An antibody Fv against FosB

The starting design was an antibody Fv set against a largely helical, acidic face of the metallothiol transferase FosB from Staphylococcus epidermidis. No experiments stand behind the structures or binding outcomes described here; all are predictions.

FosB: MIKGINHITYSVSNIAKSIEFYRDILGADILVEGETSAYFNLGGIWLALNEEKNIPRSEIKYSYTHIAFTISDNDFEDWYIWLKENEVNILEGRDRDIRDKKSIYFTDLDGHKLELHTGSLEDRLSYYKEAKPHMNFYI

Starting Fv: VH: QVQLVQSGAEVKKPGASVKVSCKASGYTFTVGGIHWVRQAPGQGLEWMGYIKPNNGDTKYNEKFKGKATMTSDTSASTAYMELSSLRSDDTAVYYCARYQPGRLGFGYWGQGTTVTVSS VL: DIVMTQSPSTLSASVGDRVTITCKASQSINNKLAWYQQKPGKAPKLLISDASTLESGVPSRFSGSGSGTEFTLTISSLQPDDFATYFCQQTSSLPWTFGQGTKLEIK

In silico complex, binder last:
């Protein structure tokens, strides 16, 4: 049985600058720092960074693939202002219903897509069961 | 551990200027802004403005435009606030402060710098 | 500018008392209110952000509530360390503005 997410690894082009981003902008707790690697606790997830300087990275920018972290609704506007103040690359969101809850989509320095989201799966299912009855719901 | 350490107390005559320093440590100095807050004797707190050390951008409370000038030196991890044309009602404690990631409240403060303006 | 008005200006209380301090905003600030504690000769210390979020390391006897224009800070059982001046601050729009303060004194 799979019991959960063990960790997430990102390949980064500059370990020092990526540590600044995850530690000081996102507020991740640094656990281990190596010459070309770092481990963090970010929102209860083990996030690993490994430096790879000279690899192609253009294709990551085209993918919708991302990871979403939970923030409270109370913190949404504060997070947006904080990320803007620090010149983080904030992406334009999709068209949203109020019941989708709120999200900030952005990238790290290497184009990895990240999301701060105020809703839960339960919020999404409640909305979709009313608004999208054509979908199959197994829960 | 985030720390903001300010320069020592100053006694000035009316018409002089003073430059207060705020040295940051324990984080990347170019992340976030440095805010300045004053407190006159026996009075409340007044927000004066901020500087973003990453690009030097400033925002001033209109009350302090022309009085205060905020700068920073990234190589020294230090923010500065200069007060010009000092008057006796500029006598106050001046604090530097900053936010925590993702919150607008001031989670970190310098110890304060007392500026006394007297003839 | 958004005017923040605190009441009372001075509050006398004994160790073990429950106290409340009120802050009113001149216009709606939603939940964008912070509370600070300041002791003589010291910098303010952030207690609560966004009206009700208790900051790390702040004792659980402190709590905040309210939204819109009226906010309260509550200390459920006063301790000797709690005698200080308390300020509210709106974080809704620039310029940031503070209440005039509430001095909490030993009775």
């Amino acid at each position: 049985m799979i019991k959960g997410i063990n960790h997430i690894t990102y390949s980064v082009s500059n370990i020092a600058k990526s540590i600044e981003f995850y530690r000081d902008i996102l507020g991740a707790d640094i656990l281990v720092e190596g010459e070309t690697s770092a481990y963090f606790n970010l929102g209860g997830i083990w996030l690993a960074l490994n430096e790879e300087k000279n690899i192609p990275r253009s294709e990551i920018k085209y993918s919708y693939t991302h990871i979403a972290f939970t923030i409270s609704d109370n913190d949404f506007e504060d997070w947006y202002i904080w990320l803007k103040e620090n010149e983080v690359n904030i992406l334009e969101g999709r068209d949203r219903d109020i019941r989708d809850k709120k999200s900030i989509y952005f990238t790290d320095l290497d184009g990895h897509k990240l999301e701060l989201h105020t809703g839960s799966l339960e919020d999404r299912l409640s909305y979709y069961k009313e608004a999208k009855p054509h979908m199959n719901f197994y829960i | 551990q985030v720390q903001l350490v300010q320069s020592g107390a100053e006694v000035k005559k009316p018409g002089a200027s003073v430059k207060v320093s705020c040295k940051a440590s324990g984080y990347t100095f170019t992340v976030g802004g440095i805010h300045w807050v004053r407190q006159a004797p026996g009075q409340g707190l007044e927000w004066m403005g901020y500087i973003k050390p990453n690009n030097g951008d400033t925002k001033y409370n209109e009350k302090f435009k022309g009085k205060a000038t905020m700068t920073s030196d990234t190589s020294a991890s230090t923010a500065y606030m200069e007060l010009s044309s000092l008057r006796s009602d500029d006598t106050a404690v001046y604090y530097c402060a900053r936010y925590q990631p993702g919150r607008l409240g001031f989670g970190y403060w310098g110890q304060g710098t007392t500026v006394t303006v007297s003839s | 500018d958004i005017v923040m008005t605190q009441s009372p200006s001075t509050l006398s209380a004994s160790v073990g008392d429950r106290v409340t301090i009120t802050c009113k905003a001149s216009q709606s600030i939603n939940n964008k209110l912070a509370w600070y504690q300041q002791k003589p000769g010291k910098a303010p210390k952030l207690l609560i952000s966004d009206a009700s979020t208790l900051e790390s390391g702040v004792p659980s006897r402190f709590s905040g509530s309210g939204s819109g224009t009226e906010f309260t800070l509550t200390i459920s059982s006063l301790q000797p360390d709690d005698f200080a001046t308390y300020f509210c601050q709106q974080t809704s729009s620039l310029p940031w503005t503070f209440g005039q303060g509430t001095k909490l004194e030993i009775k």

Numbering is sequential along each chain, and residues without a VH or VL label belong to FosB. VH Thr28 lay against Glu20 and hydrogen-bonded to Asp24, VH Val31 and VH Pro101 both met Trp82, and the VH Gly32 backbone bonded to Asn86. VL Lys32 formed a salt bridge with Asp78.

The first variant combined VH Pro101→Arg with VL Asp50→Arg. The proline had rested on Gly27 and Trp82, while the aspartate sat near the like charges of Asp75 and Asp78. This variant lost a great deal of predicted affinity and had no reliable pose. Any benefit from reversing the charge may have been outweighed by losing the proline.

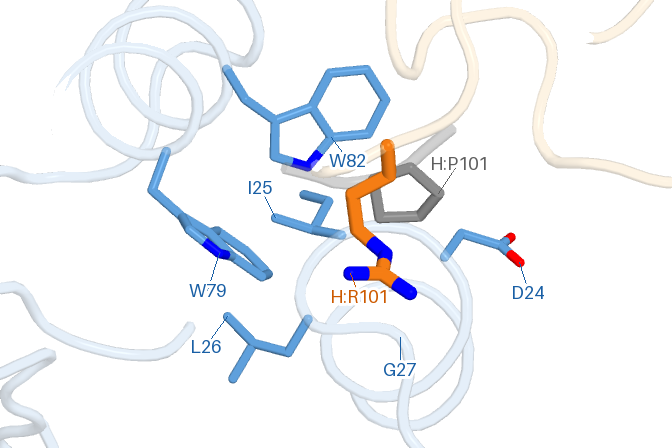
VH Pro101→Arg near Gly27, Trp79 and Trp82, with the old side chain gray, the new one orange and FosB residues blue. Dashes in these pictures mark polar contacts in a single prediction; the description keeps to bonds found in a majority of the models.

VH Leu104→Asn replaced a residue that contacted Asp78 and Ile81 and bonded to Asp78 through its backbone. It would seem that the edit left computed affinity far lower. The Fv could not be placed with confidence, perhaps because a polar amide substitutes poorly for leucine's hydrocarbon.

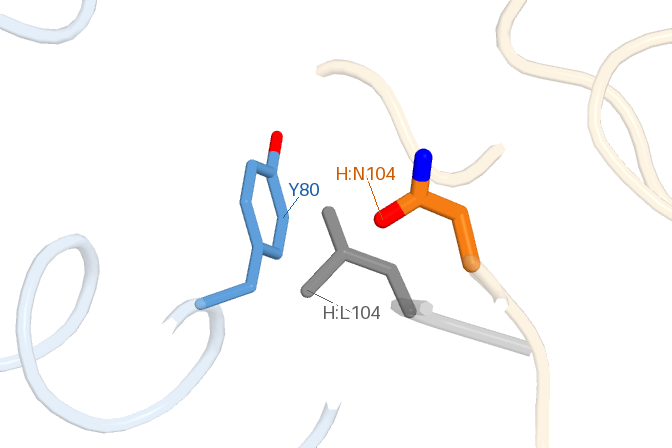
VH Leu104→Asn with Tyr80, the old binder superimposed on the new pose.

VH Lys52→Ala and VH Asn55→Ser shortened residues that grazed Glu85 and Glu87, respectively. The variant was predicted to engage FosB much less strongly than the current lead, still the starting design. No clear pose emerged, and such light contacts hardly explain the loss.

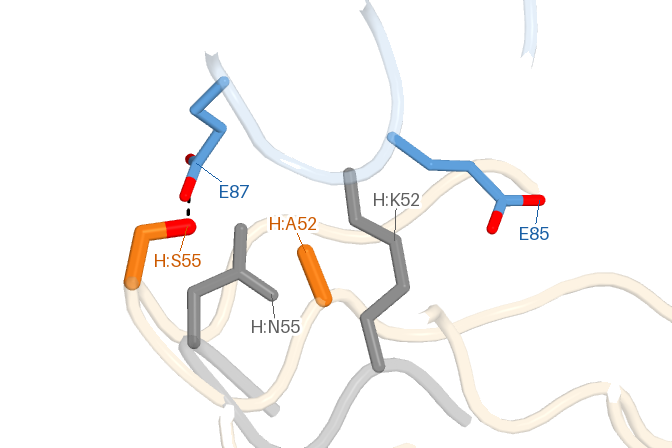
VH Lys52→Ala and VH Asn55→Ser with Glu85 and Glu87.

VH Asn55→His, at the fringe of Glu87, came with VH Leu104→Tyr, over Asp78 and Ile81. After these edits, the binder showed a large loss in modelled affinity, and its placement was uncertain. Both replacements of this leucine had now accompanied losses, suggesting that its aliphatic shape mattered, though the histidine may have contributed.

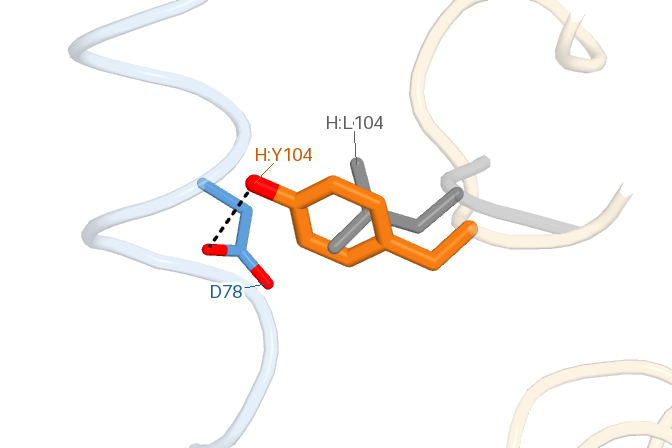
VH Leu104→Tyr with Asp78, the old binder superimposed on the new pose.

VH Arg103→Glu and VL Asn31→Ser altered a faint contact with Asp78 and a hydrogen bond to Asn74, respectively. This variant was a far weaker predicted binder than the current lead. It had no dependable pose; a carboxylate facing an acidic helix was a plausible cause.

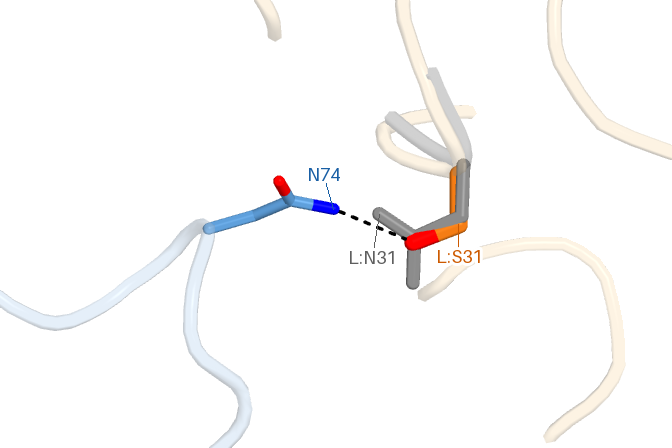
VL Asn31→Ser with Asn74, the old binder superimposed on the new pose.

VH Gly102→Tyr put a ring where glycine had skimmed Asp75, Asp78, Trp79 and Trp82. The modelled interaction lost much of its strength. No convincing arrangement was found, possibly because the loop ran too close to the helix to admit a large side chain.

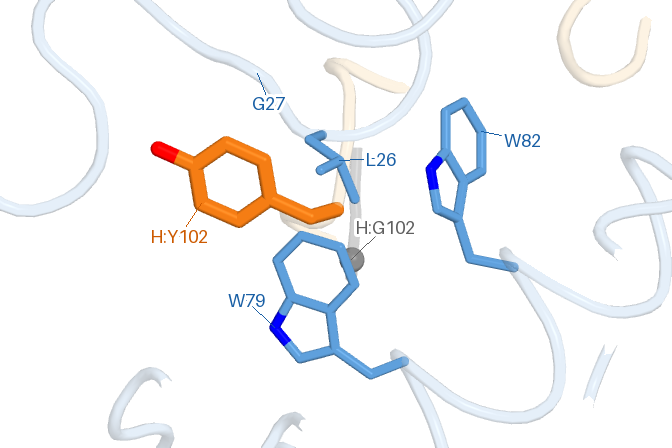
VH Gly102→Tyr with Leu26, Gly27, Trp79 and Trp82.

VH Lys52→Leu was paired with VL Asn31→Thr, changing the light touch on Glu85 and the hydrogen bond to Asn74. The variant gained predicted affinity and became the current lead. The leucine settled against Glu85 and VH Asn54 bonded to that residue's backbone, while the threonine only brushed Asn74. Closer packing around Glu85 seemed the likelier source of the gain.

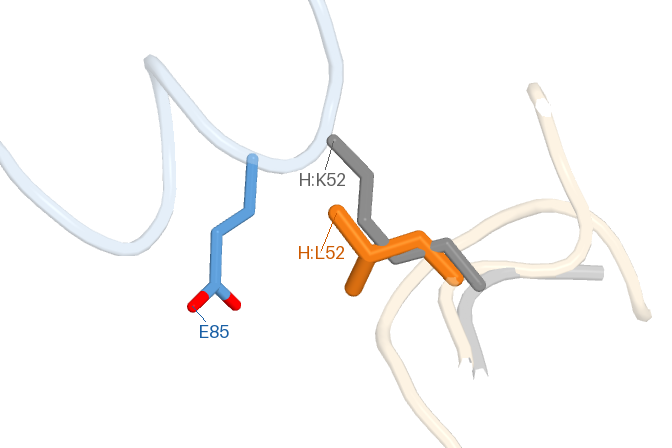
VH Lys52→Leu beside Glu85.

VL Lys32→Gln neutralized a side chain that paired with Asp78 and bonded to the Asn74 backbone. The edit appeared to leave computed affinity far lower. The pose became uncertain, suggesting that the salt bridge, which glutamine cannot make, was an anchor.

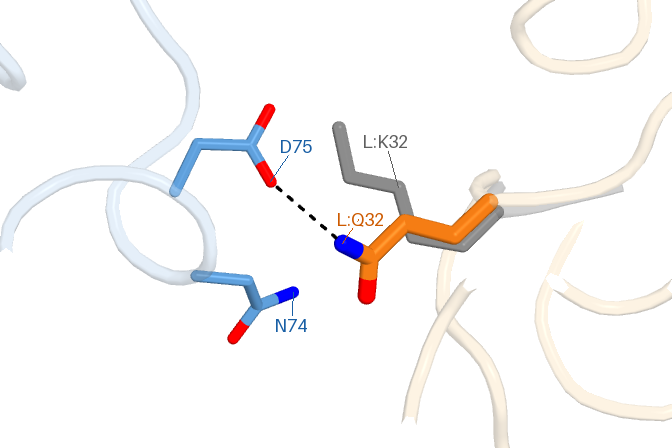
VL Lys32→Gln with Asn74 and Asp75, the old binder superimposed on the new pose.

Next came VH Asn54→Ile and VH Gln100→Gly. The asparagine had bonded to the Glu85 backbone, and the glutamine scarcely reached Trp82. The variant was predicted to engage FosB more strongly than the current lead, and replaced it. Isoleucine lay across Asn86 and Glu87, VH Pro101 reached Ile25, and VL Lys32 added a salt bridge to Asp75. Glycine still made little contact but may have let its loop settle, so either edit could have helped.

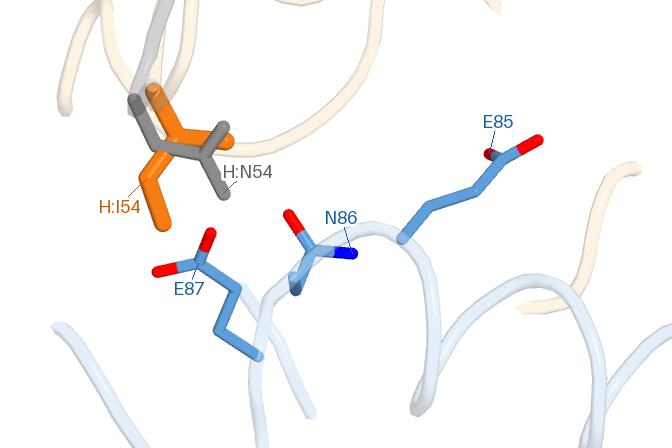
VH Asn54→Ile with Glu85, Asn86 and Glu87.

VH Ile54→Arg and VH Pro101→Phe changed the contact with Asn86 and Glu87 and a proline now nested among Ile25, Leu26, Gly27, Trp79 and Trp82. Afterwards the binder showed a large loss in expected affinity. Arginine kept both neighbors and bonded to the Asn86 backbone, but phenylalanine retained only the tryptophans, and VH Thr28 lost its Glu20 contact and backbone bond to Asp24. The larger ring probably pushed the Fv off that helix.

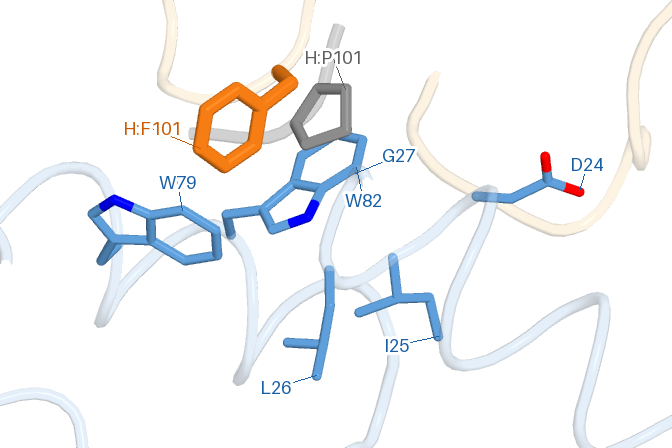
VH Pro101→Phe with Ile25, Leu26, Gly27, Trp79 and Trp82.

VH Tyr27→Glu replaced a ring in glancing contact with Arg23 and Asp24. This variant was a weaker predicted binder than the current lead. The new carboxylate sat close to Asp24, and VH Pro101 lost Ile25. Repulsion likely outweighed a new salt bridge from VH Arg103 to Asp78.

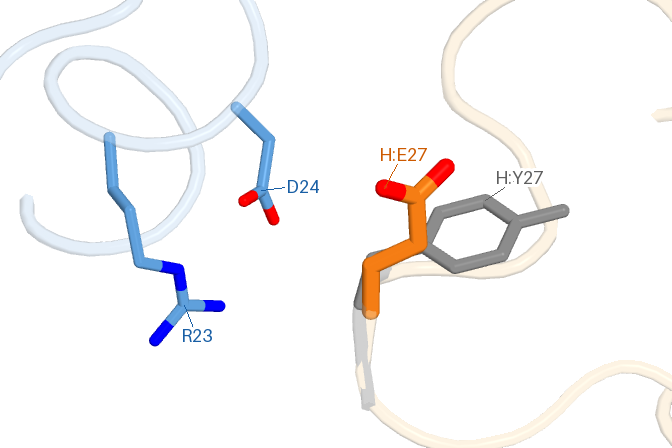
VH Tyr27→Glu with Arg23 and Asp24.

VL Thr31→Asn restored the original residue where threonine, in the current lead, hydrogen-bonded to Asn74. The modelled interaction kept about the same strength, and the threonine stayed. Asparagine only grazed Asn74, with contacts traded elsewhere. This indifference suggested that VH Leu52 had supplied the earlier paired gain.

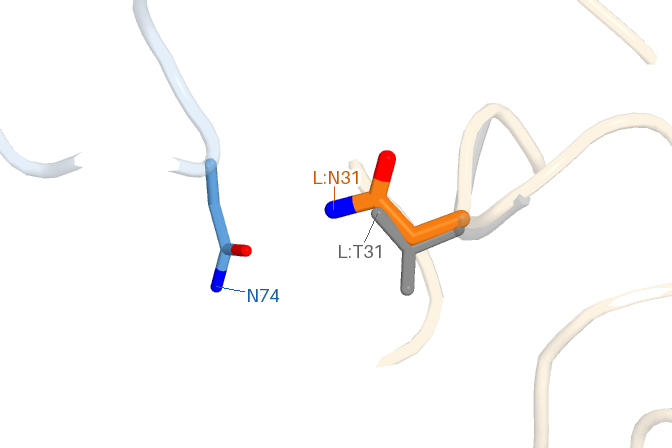
VL Thr31→Asn with Asn74, the old binder superimposed on the new pose.

VH Arg103→Lys exchanged a residue that by now leaned on Ile81 and Trp82 and formed a salt bridge with Glu85. The variant gained a little predicted affinity and became the current lead. The lysine made no persistent contact, and VL Lys32 lost its bridge to Asp75, so the contacts do not explain the gain.

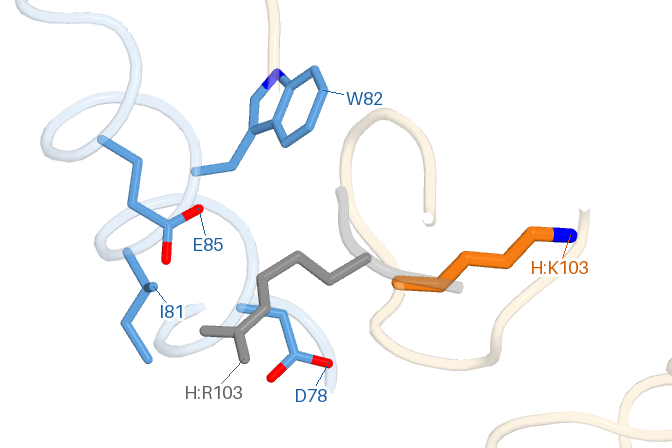
VH Arg103→Lys with Asp78, Ile81, Trp82 and Glu85.

VH Asn55→Ser and VL Thr31→Ser altered a hydrogen bond to Glu87 and a now marginal contact with Asn74. The pair seemed to leave computed affinity about where it was, and was not kept. Both serines made only faint contact, implying that neither edge position contributed much here.

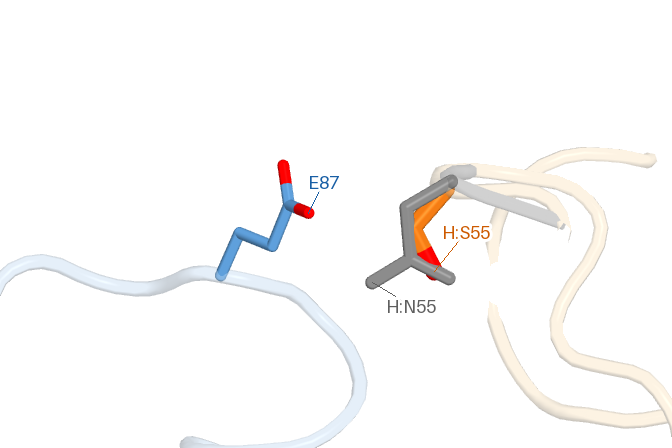
VH Asn55→Ser beside Glu87.

VH Thr30→Gln, at a position just touching Asn86, accompanied VH Pro101→Met, among Ile25, Leu26, Trp79 and Trp82. The variant was predicted to engage FosB far less strongly than the current lead. Glutamine remained peripheral, while methionine kept Trp82 but traded the rest for Asp24 and Gly27, and VH Thr28 again loosened. A flexible chain probably could not reproduce proline's compact fit.

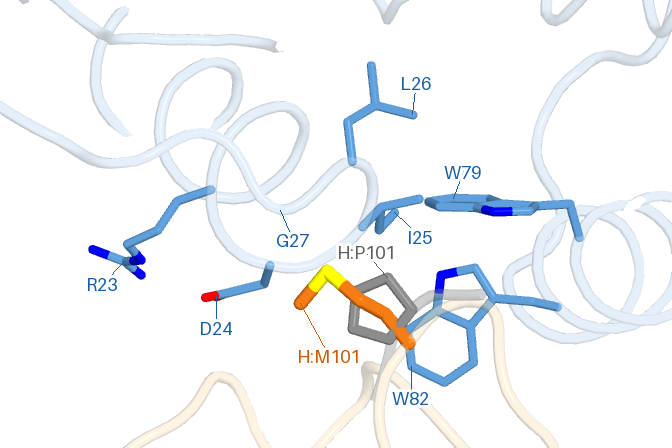
VH Pro101→Met with Asp24, Ile25, Leu26, Gly27, Trp79 and Trp82.

VH Leu52→Ile and VH Gly100→Gln changed one residue resting on Glu85 and another scarcely touching Trp82. After these edits, the binder showed a large loss in predicted affinity. Both local contacts survived, but VH Tyr99 lost a hydrogen bond to Glu85, VH Ile54 left Asn86, and VH Pro101 left Ile25. Either branching nearer the backbone or the loss of glycine's freedom could have shifted the loops.

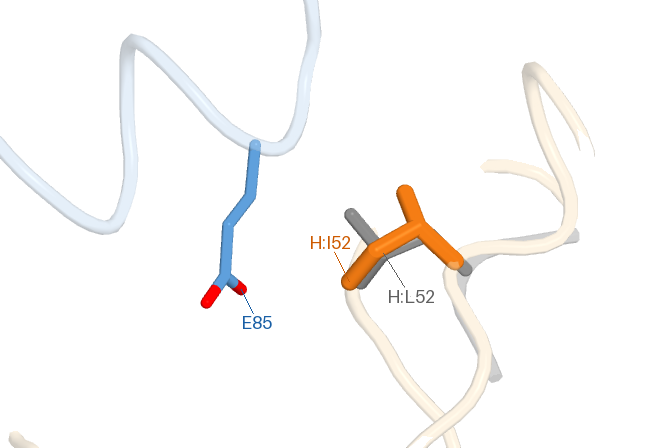
VH Leu52→Ile beside Glu85.

VH Ile54→Lys, over Asn86 and Glu87, was combined with the same VH Gly100→Gln near Trp82. This variant was a weaker predicted binder than the current lead. Lysine kept only Glu87, and VH Leu52 came off Glu85. Again VH Tyr99 lost its bond to Glu85 and VH Pro101 lost Ile25, which points to the shared glutamine, although it was never tested alone.

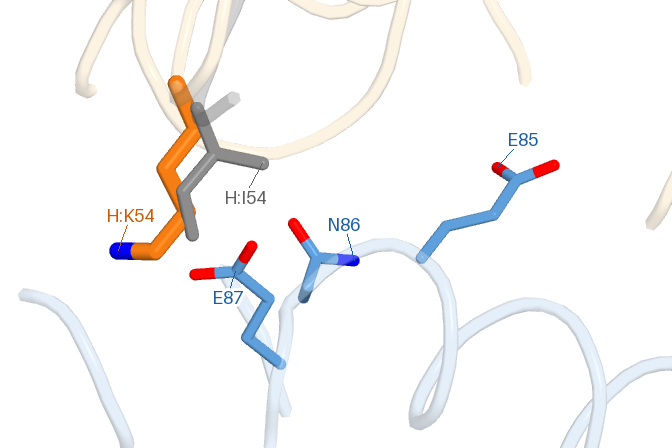
VH Ile54→Lys with Glu85, Asn86 and Glu87.

The best design overall carried VH Lys52→Leu, VH Asn54→Ile, VH Gln100→Gly, VH Arg103→Lys and VL Asn31→Thr. It had a confidently modelled interface and was predicted to bind far better than the start.

Final Fv: VH: QVQLVQSGAEVKKPGASVKVSCKASGYTFTVGGIHWVRQAPGQGLEWMGYILPINGDTKYNEKFKGKATMTSDTSASTAYMELSSLRSDDTAVYYCARYGPGKLGFGYWGQGTTVTVSS VL: DIVMTQSPSTLSASVGDRVTITCKASQSINTKLAWYQQKPGKAPKLLISDASTLESGVPSRFSGSGSGTEFTLTISSLQPDDFATYFCQQTSSLPWTFGQGTKLEIK

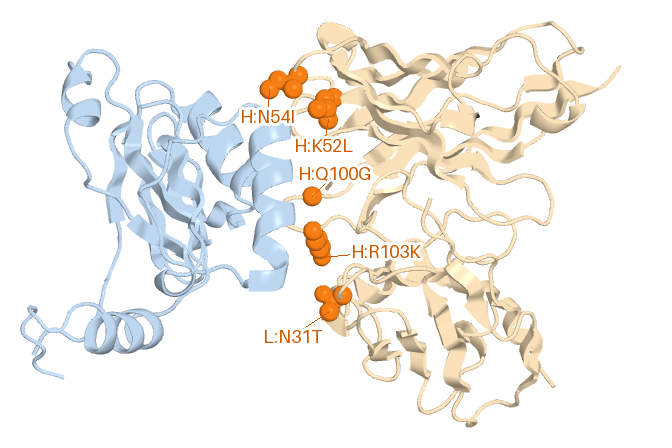
The final complex, with FosB pale blue, the Fv pale orange and side chains that differ from the start as orange spheres.

On this face of FosB, the predictions favored compact nonpolar packing at the center: VH Pro101 among Ile25, Leu26, Trp79 and Trp82, with VH Val31 and VH Tyr99 also on Trp82, and glycines at VH 100 and 102. Around that core they favored aliphatic side chains, with VH Leu52 on Glu85, VH Ile54 on Asn86 and Glu87, and VH Leu104 on Asp78. The polar anchors were VL Lys32, whose charge paired with Asp78, and the hydrogen bonds from VH Thr28 to Asp24, VH Gly32 to Asn86 and VH Tyr99 to Glu85. Lysine was slightly preferred to arginine at VH 103, while VH 55 and VL 31 tolerated small polar alternatives in the later designs. The predictions argued against adding carboxylates near this acidic surface, neutralizing VL Lys32, or putting larger side chains at VH 100 to 102.